# Designing a minibinder against the KEOPS Pcc1-like subunit

The site on the KEOPS complex Pcc1-like subunit from Euryarchaeota poses a mixed chemical problem. An exposed strand offers backbone hydrogen bonds, while the neighbouring helical surface intersperses hydrophobic side chains with acidic ones. A binder has to cover the hydrophobic groups without leaving buried polar groups unpaired.

Target sequence: MIRIEGAIETPHGHPECVAAALEPDNLTLIRTTATEGGVRAEIEGTRLRSITASVDDYLMNLAIAEDVCTAASERRESERGSSGVESGSNG

Starting 77-residue minibinder: QLYYYKLLKAIIFRATVDKKEAEKEYKEIEKDLKENASYAEGYHVYIKMKPIGDGVEIDALLYKEEYLEEFLDFINN

Predicted starting complex, target first:
């Protein structure tokens, strides 16, 4: 019997956003959790090669999620700060 | 090849295997982690085996050396 548990820890500026963006991929036996200042990914399996291939795929998706979350944060700041009109429109 | 190892803090494996598979799995885990550690500077691999029940637990850690103190409990347990 073989059972393997793996975990990967990475720091992020928007950990909740990154973890949520990765959630659809959790159906591939990867569970992601936002931590203080980062993300922890947990992987289970019975074959080491399958787990290491999933780690590589996870890191690629992590890069995409981080880019998306950073861009979304910058867009909200731009719209809130530069548009000003929305803060008063519901008067 | 992914270049996220600059940001990578740690990869942690824990495997529970039958005794007859333990040496094979240990060598495979060691090989994989050492290959991953070779992608960047400052990464270290730690692996140990211990008996658990009627099998073997293999604990393996790839970590960036600047975080060594965070993993001393893993290394010393």
């Amino acid at each position: 019997m073989i059972r393997i548990e793996g975990a990967i820890e990475t720091p992020h500026g928007h950990p909740e956003c990154v973890a949520a963006a990765l959630e659809p991929d959790n159906l591939t036996l990867i569970r992601t959790t936002a931590t203080e200042g980062g993300v922890r990914a947990e992987i289970e399996g019975t074959r080491l090669r399958s787990i290491t291939a999933s780690v590589d795929d996870y890191l690629m998706n992590l890069a995409i999620a981080e880019d998306v979350c950073t861009a979304a944060s910058e867009r909200r700041e731009s719209e809130r700060g530069s548009s000003g009109v929305e803060s008063g429109s519901n008067g | 090849q992914l270049y996220y190892y600059k940001l990578l803090k740690a990869i942690i494996f824990r495997a529970t295997v039958d005794k007859k598979e333990a040496e094979k799995e240990y060598k495979e885990i060691e090989k994989d982690l050492k290959e991953n550690a070779s992608y960047a500077e400052g990464y270290h691999v730690y692996i140990k085996m211990k008996p658990i029940g009627d099998g073997v637990e293999i604990d393996a850690l790839l970590y960036k050396e600047e975080y060594l103190e965070e993993f001393l409990d893993f290394i010393n347990n």

The binder's first strand pairs with the target between target residues Arg3 and Glu9, and two binder helices reach the helical surface. Each variant is compared with the reference, the best design so far. All structures and outcomes here come from computation, with no experimental check.

## Glutamate 25 to arginine

Changing glutamate 25 to arginine is predicted to destabilize the complex. Glu25, in the binder's second helix, rests against target Ile2. The variant has no reliably modelled binding mode, so it is unclear whether the added length or the reversed charge is responsible.

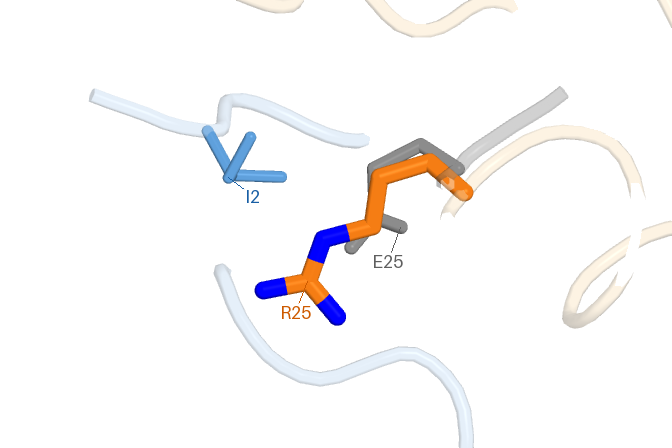
Glutamate 25 to arginine beside target Ile2, with the old side chain gray, the new one orange and the target blue. Throughout, dashed lines are the polar contacts of just the one model drawn; the description keeps to bonds found in a majority of the models.

## Tyrosine 5 to histidine and leucine 7 to phenylalanine

Together, tyrosine 5 to histidine and leucine 7 to phenylalanine leave predicted stability about the same. In the binder's first helix, His5 loses faint contacts with target Asp56 and Leu59, while Phe7 settles against target Ala63 and Glu66 where leucine only skims the surface. The effects may cancel or may both be small, and neither change is kept.

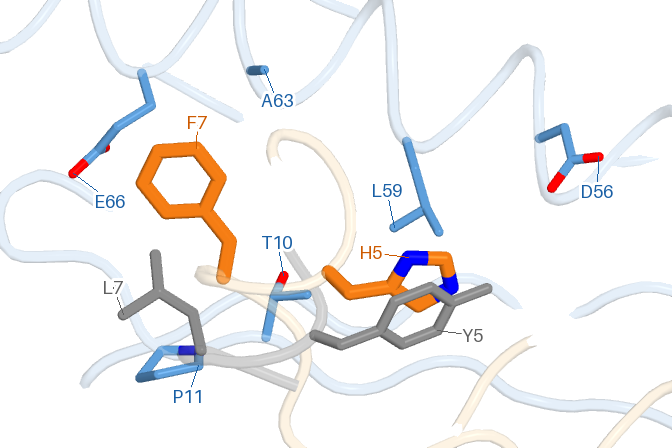
Leucine 7 to phenylalanine and tyrosine 5 to histidine, with target Asp56, Leu59, Ala63 and Glu66.

## Leucine 2 to tyrosine and isoleucine 11 to tryptophan

Combining leucine 2 to tyrosine with isoleucine 11 to tryptophan makes little predicted difference. Tyr2, in the binder's first helix, gives up a marginal contact with target Asp56. On the binder's pairing strand, Ile11 grazes target Ala7 and Val55, whereas tryptophan lies against target Ile8, Thr52 and Val55. The fuller packing brings this pair no net benefit, and the reference stands.

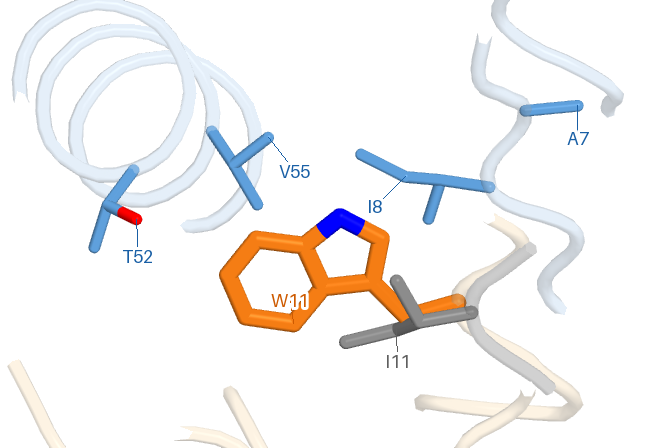
Isoleucine 11 to tryptophan among target Ala7, Ile8, Thr52 and Val55.

## Phenylalanine 13 to histidine and valine 17 to tyrosine

Phenylalanine 13 to histidine with valine 17 to tyrosine gives a predicted loss. On the binder's pairing strand, Phe13 meets target Leu48 and Ile51, and Val17 meets target Ile2. The variant cannot be placed with confidence. More polar rings may suit these aliphatic partners poorly, but the two effects cannot be separated.

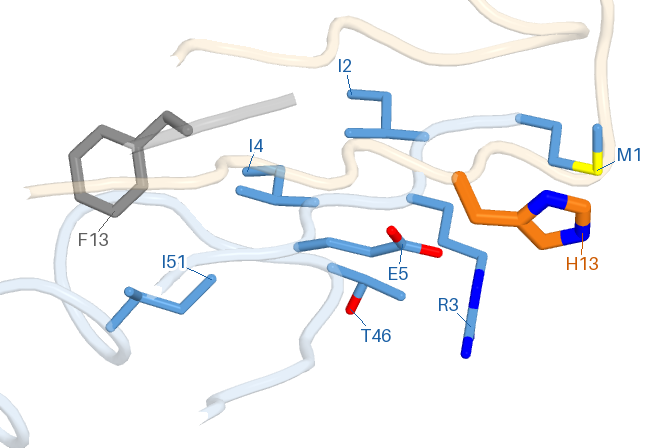
Phenylalanine 13 to histidine, overlaid on the reference pose, with target Met1 through Glu5, Thr46 and Ile51.

## Phenylalanine 13 to leucine

Changing phenylalanine 13 to leucine is predicted to stabilize the complex, and this variant becomes the reference. The ring's packing against target Leu48 and Ile51 gives way to light contacts with those residues and with target Ile4, Glu5 and Gly6. The contacts alone do not explain the gain, although a smaller hydrophobic group may fit more easily between the target's strand and helix.

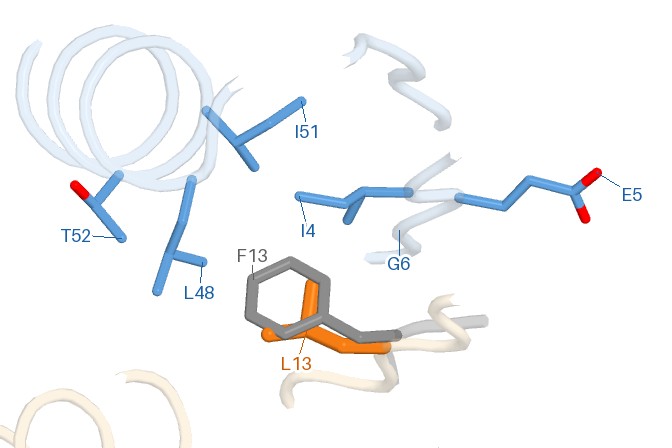
Phenylalanine 13 to leucine, with target Ile4, Glu5, Gly6, Leu48, Ile51 and Thr52.

## Alanine 10 to leucine

A large predicted loss follows from changing alanine 10 to leucine. Binder Ala10 pairs through its backbone with target Glu9, and with leucine no dependable arrangement emerges. There is probably too little room here for a bulkier side chain.

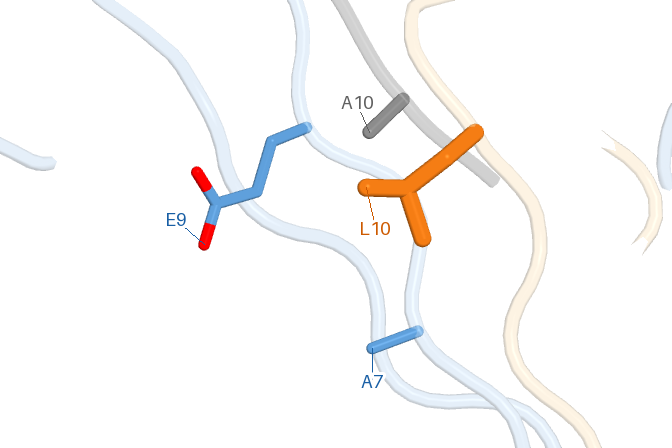
Alanine 10 to leucine near target Ala7 and Glu9.

## Glutamate 57 to glutamine and phenylalanine 71 to tyrosine

Glutamate 57 to glutamine and phenylalanine 71 to tyrosine yield a predicted gain, and both enter the reference. Position 57, in the binder's third strand, has no lasting target contact before or after. Neither does Phe71 in its third helix, but tyrosine, with its added hydroxyl, leans on target Glu9 and hydrogen-bonds to it. Binder Lys9 and Ile12 also gain packing against target Thr10 and Glu9, respectively. Tyrosine looks the likelier contributor, though this variant does not isolate it.

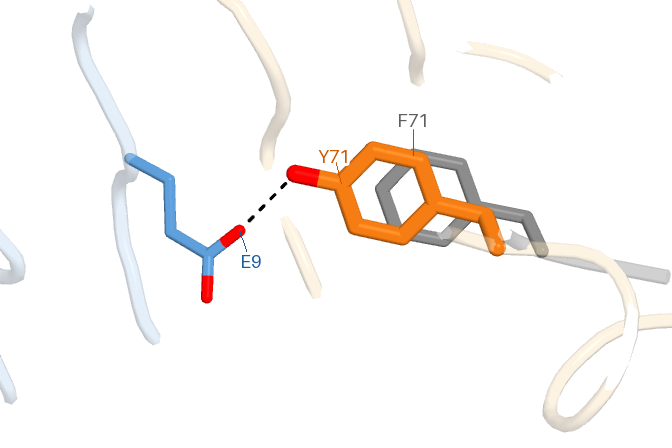
Phenylalanine 71 to tyrosine beside target Glu9.

## Tyrosine 5 to phenylalanine and alanine 10 to leucine

Pairing tyrosine 5 to phenylalanine with alanine 10 to leucine is predicted to destabilize the complex greatly. In the reference, binder Tyr5 covers target Leu59 and binder Ala10 pairs with target Glu9, but the variant's placement is uncertain. Leucine 10 alone has a similar effect, so little can be inferred about removing the tyrosine hydroxyl.

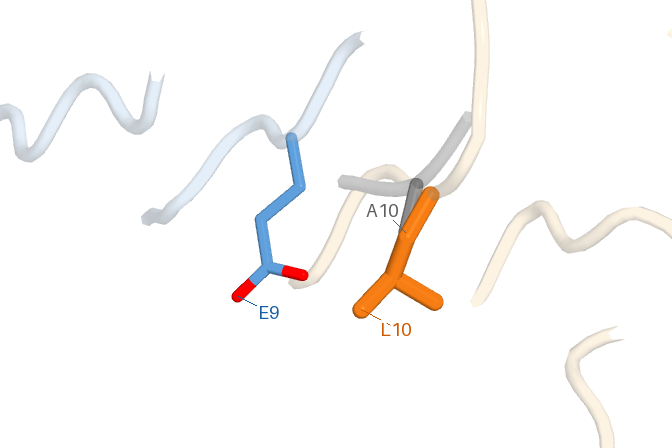
Alanine 10 to leucine beside target Glu9.

## Alanine 15 to tyrosine

Alanine 15 to tyrosine produces a large predicted loss. On the pairing strand, alanine just brushes target Arg3 and Ile4, while tyrosine presses against Ile4. Elsewhere, binder Asp18 loses its backbone pairing with target Met1, and binder Glu25 and Lys9 lose their packing against target Ile2 and Thr10. The ring seems to make its own contact by pushing the wider interface out of position.

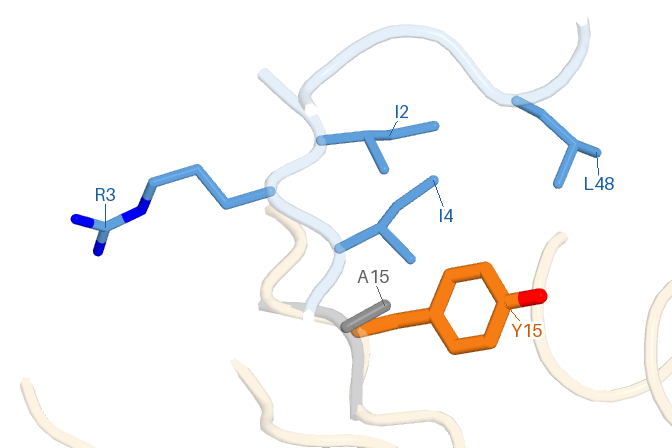
Alanine 15 to tyrosine, with target Ile2, Arg3, Ile4 and Leu48.

## Tyrosine 71 to glycine

Changing tyrosine 71 to glycine is predicted to destabilize the complex severely. Glycine removes the side chain that engages target Glu9, and the binder finds no convincing position. Its flexibility may also weaken the third helix.

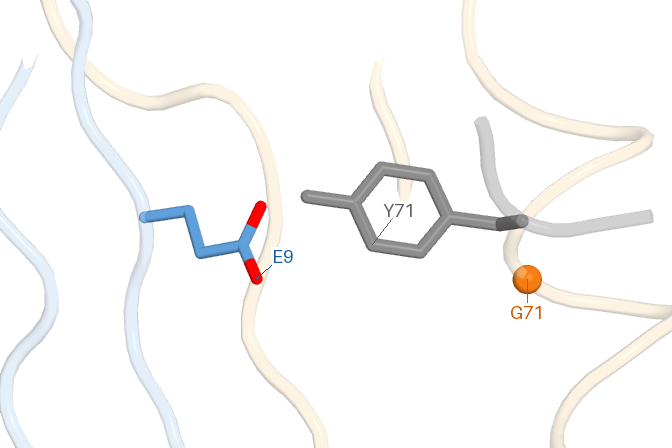
Tyrosine 71 to glycine next to target Glu9.

## Isoleucine 12 to threonine

Isoleucine 12 to threonine is predicted to be roughly neutral and is not adopted. Threonine keeps the backbone hydrogen bond to target Ala7 but loses the packing against target Ala7 and Glu9. Both residues are beta-branched and suit strands, which suggests that backbone geometry matters more here than packing.

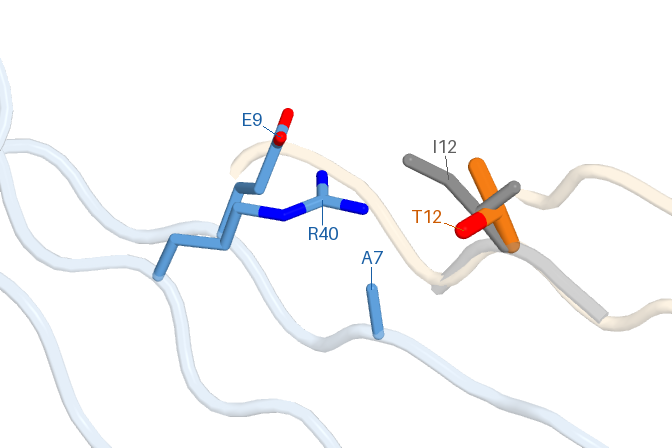
Isoleucine 12 to threonine, with target Ala7, Glu9 and Arg40.

## Tyrosine 71 to lysine

For tyrosine 71 to lysine, the predicted loss is large. A salt bridge to target Glu9 replaces tyrosine's hydrogen bond and packing. However, binder Glu70 now sits near that same negative charge, and binder Ile12 and Asp32 lose their packing against target Glu9 and Thr52. The charge pair apparently cannot compensate for the missing ring and these shifts.

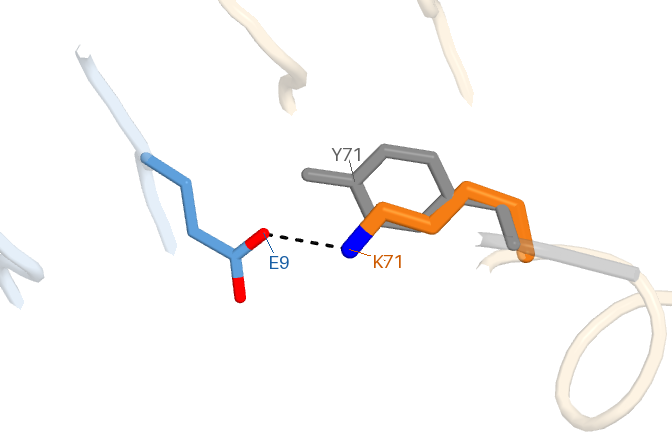
Tyrosine 71 to lysine beside target Glu9.

## Asparagine 36 to arginine

Changing asparagine 36 to arginine is predicted to stabilize the complex substantially, making this variant the reference. Asn36, in the binder's second helix, has no persistent partner on the target. Arginine hydrogen-bonds to the backbone of target Thr52, lies along target Val55 and forms a salt bridge with target Asp56. Its long aliphatic stem and charged tip match this mixed surface, and appear to outweigh the packing that binder Lys9 and Ile12 lose at target Thr10 and Glu9.

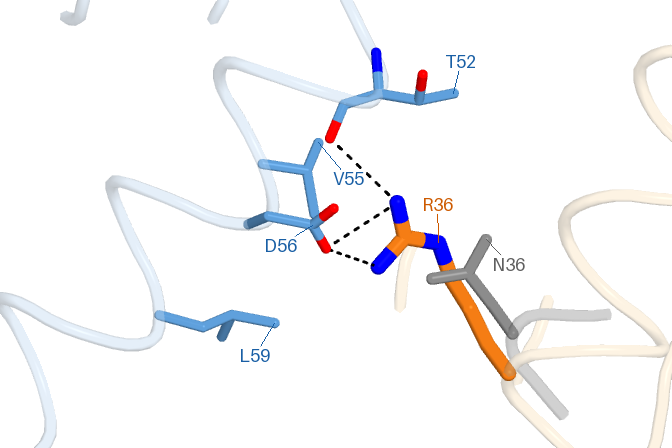
Asparagine 36 to arginine, with target Thr52, Val55, Asp56 and Leu59.

## Alanine 15 to glutamine and aspartate 32 to glycine

Alanine 15 to glutamine plus aspartate 32 to glycine brings a large predicted loss. In the reference, binder Ala15 lightly touches target Arg3 and Ile4, and binder Asp32 rests on target Thr52. The variant yields no trustworthy pose. Glutamine may crowd the strand, as tyrosine seems to, or glycine may loosen the second helix.

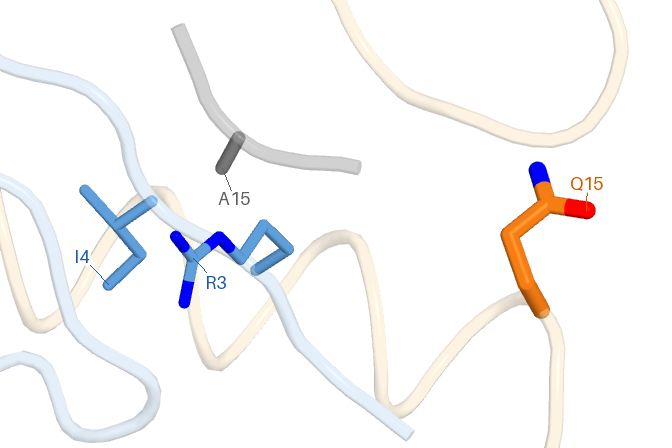
Alanine 15 to glutamine, overlaid on the reference pose, with target Arg3 and Ile4.

## Tyrosine 71 to tryptophan

Tyrosine 71 to tryptophan is predicted to destabilize the complex. The indole scarcely reaches target Glu9, and the hydrogen bond disappears. Binder Ile11 gains contact with target Ile8, but binder Glu70 again approaches the like-charged target Glu9. An aromatic ring alone thus appears insufficient.

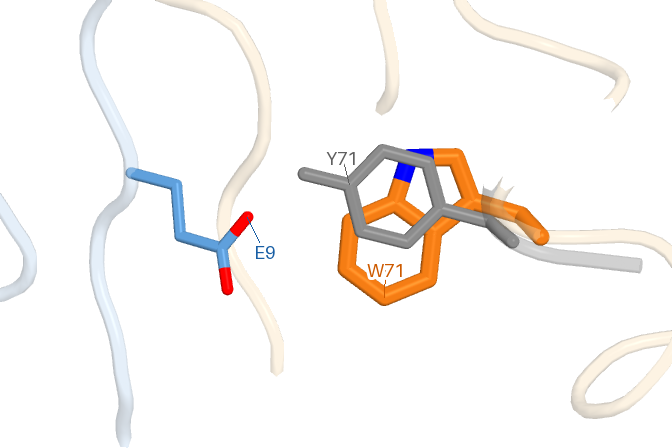
Tyrosine 71 to tryptophan near target Glu9.

## Aspartate 18 to asparagine and tyrosine 71 to threonine

Together, aspartate 18 to asparagine and tyrosine 71 to threonine cause a large predicted loss. Asp18, in a binder loop, holds target Met1 through hydrogen bonds and packing, whereas asparagine makes only glancing contact. Binder Thr71 no longer engages target Glu9, although binder Ile11 gains packing against target Ile8. Both ends of the target strand lose contacts, and either change could be responsible.

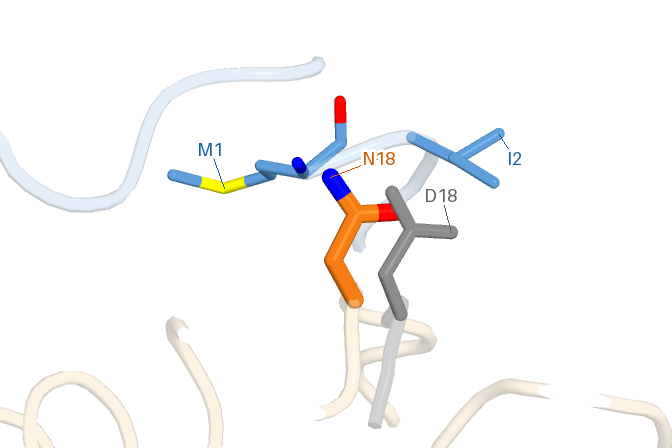
Aspartate 18 to asparagine beside target Met1 and Ile2.

## Threonine 16 to isoleucine

Threonine 16 to isoleucine leaves predicted stability essentially unchanged, so the reference stays. Either residue pairs through its backbone with target Arg3, and added packing between binder Ile11 and target Ile8 brings no clear benefit. Side-chain polarity seems to matter little at this strand position.

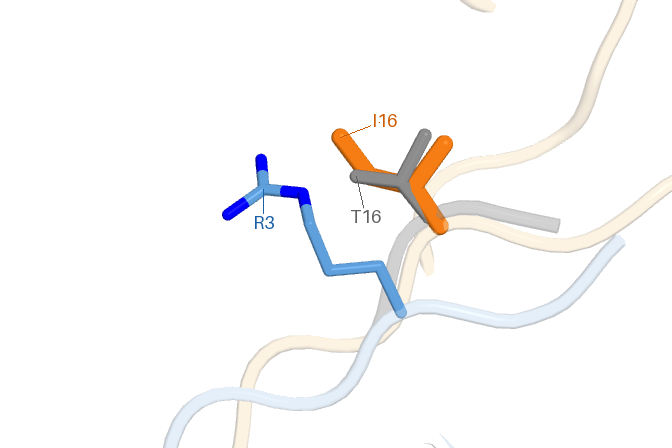
Threonine 16 to isoleucine beside target Arg3.

## The resulting design and what the target favors

The best design carries phenylalanine 13 to leucine, asparagine 36 to arginine, glutamate 57 to glutamine and phenylalanine 71 to tyrosine. It shows a large predicted gain over the start, and its interface is modelled with confidence.

Final sequence: QLYYYKLLKAIILRATVDKKEAEKEYKEIEKDLKERASYAEGYHVYIKMKPIGDGVQIDALLYKEEYLEEYLDFINN

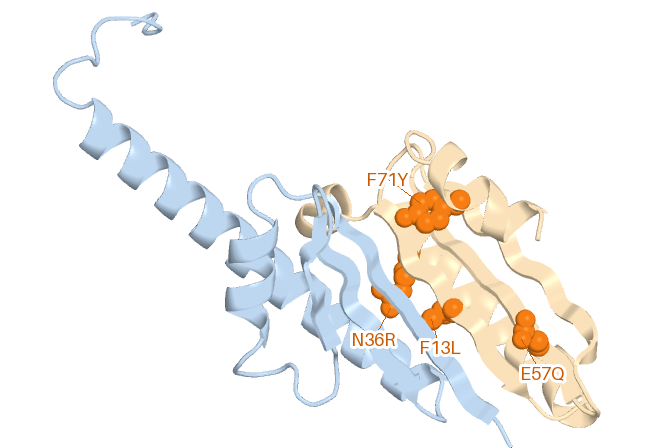
The final complex, with the target pale blue, the binder pale orange and the side chains that differ from the start as orange spheres.

The predictions favor a binder whose backbone pairs along the target from Met1 to Glu9, with binder Asp18 at one end and Tyr71 supplying packing and a hydrogen bond at the other. On the binder's strand, they favor small alanines at 10 and 15 and leucine over phenylalanine at 13, while 12 and 16 accept threonine or isoleucine. Against the target helix, they favor arginine at binder position 36 reaching target Asp56, alongside the packing from binder Tyr4, Tyr5, Leu7, Ile29 and Asp32.

They disfavor bulk at binder positions 10 and 15, arginine at 25, and glycine, lysine or tryptophan in place of Tyr71. Extra packing or a new salt bridge is best judged by the whole interface, since either can accompany a predicted loss when established hydrogen bonds are given up.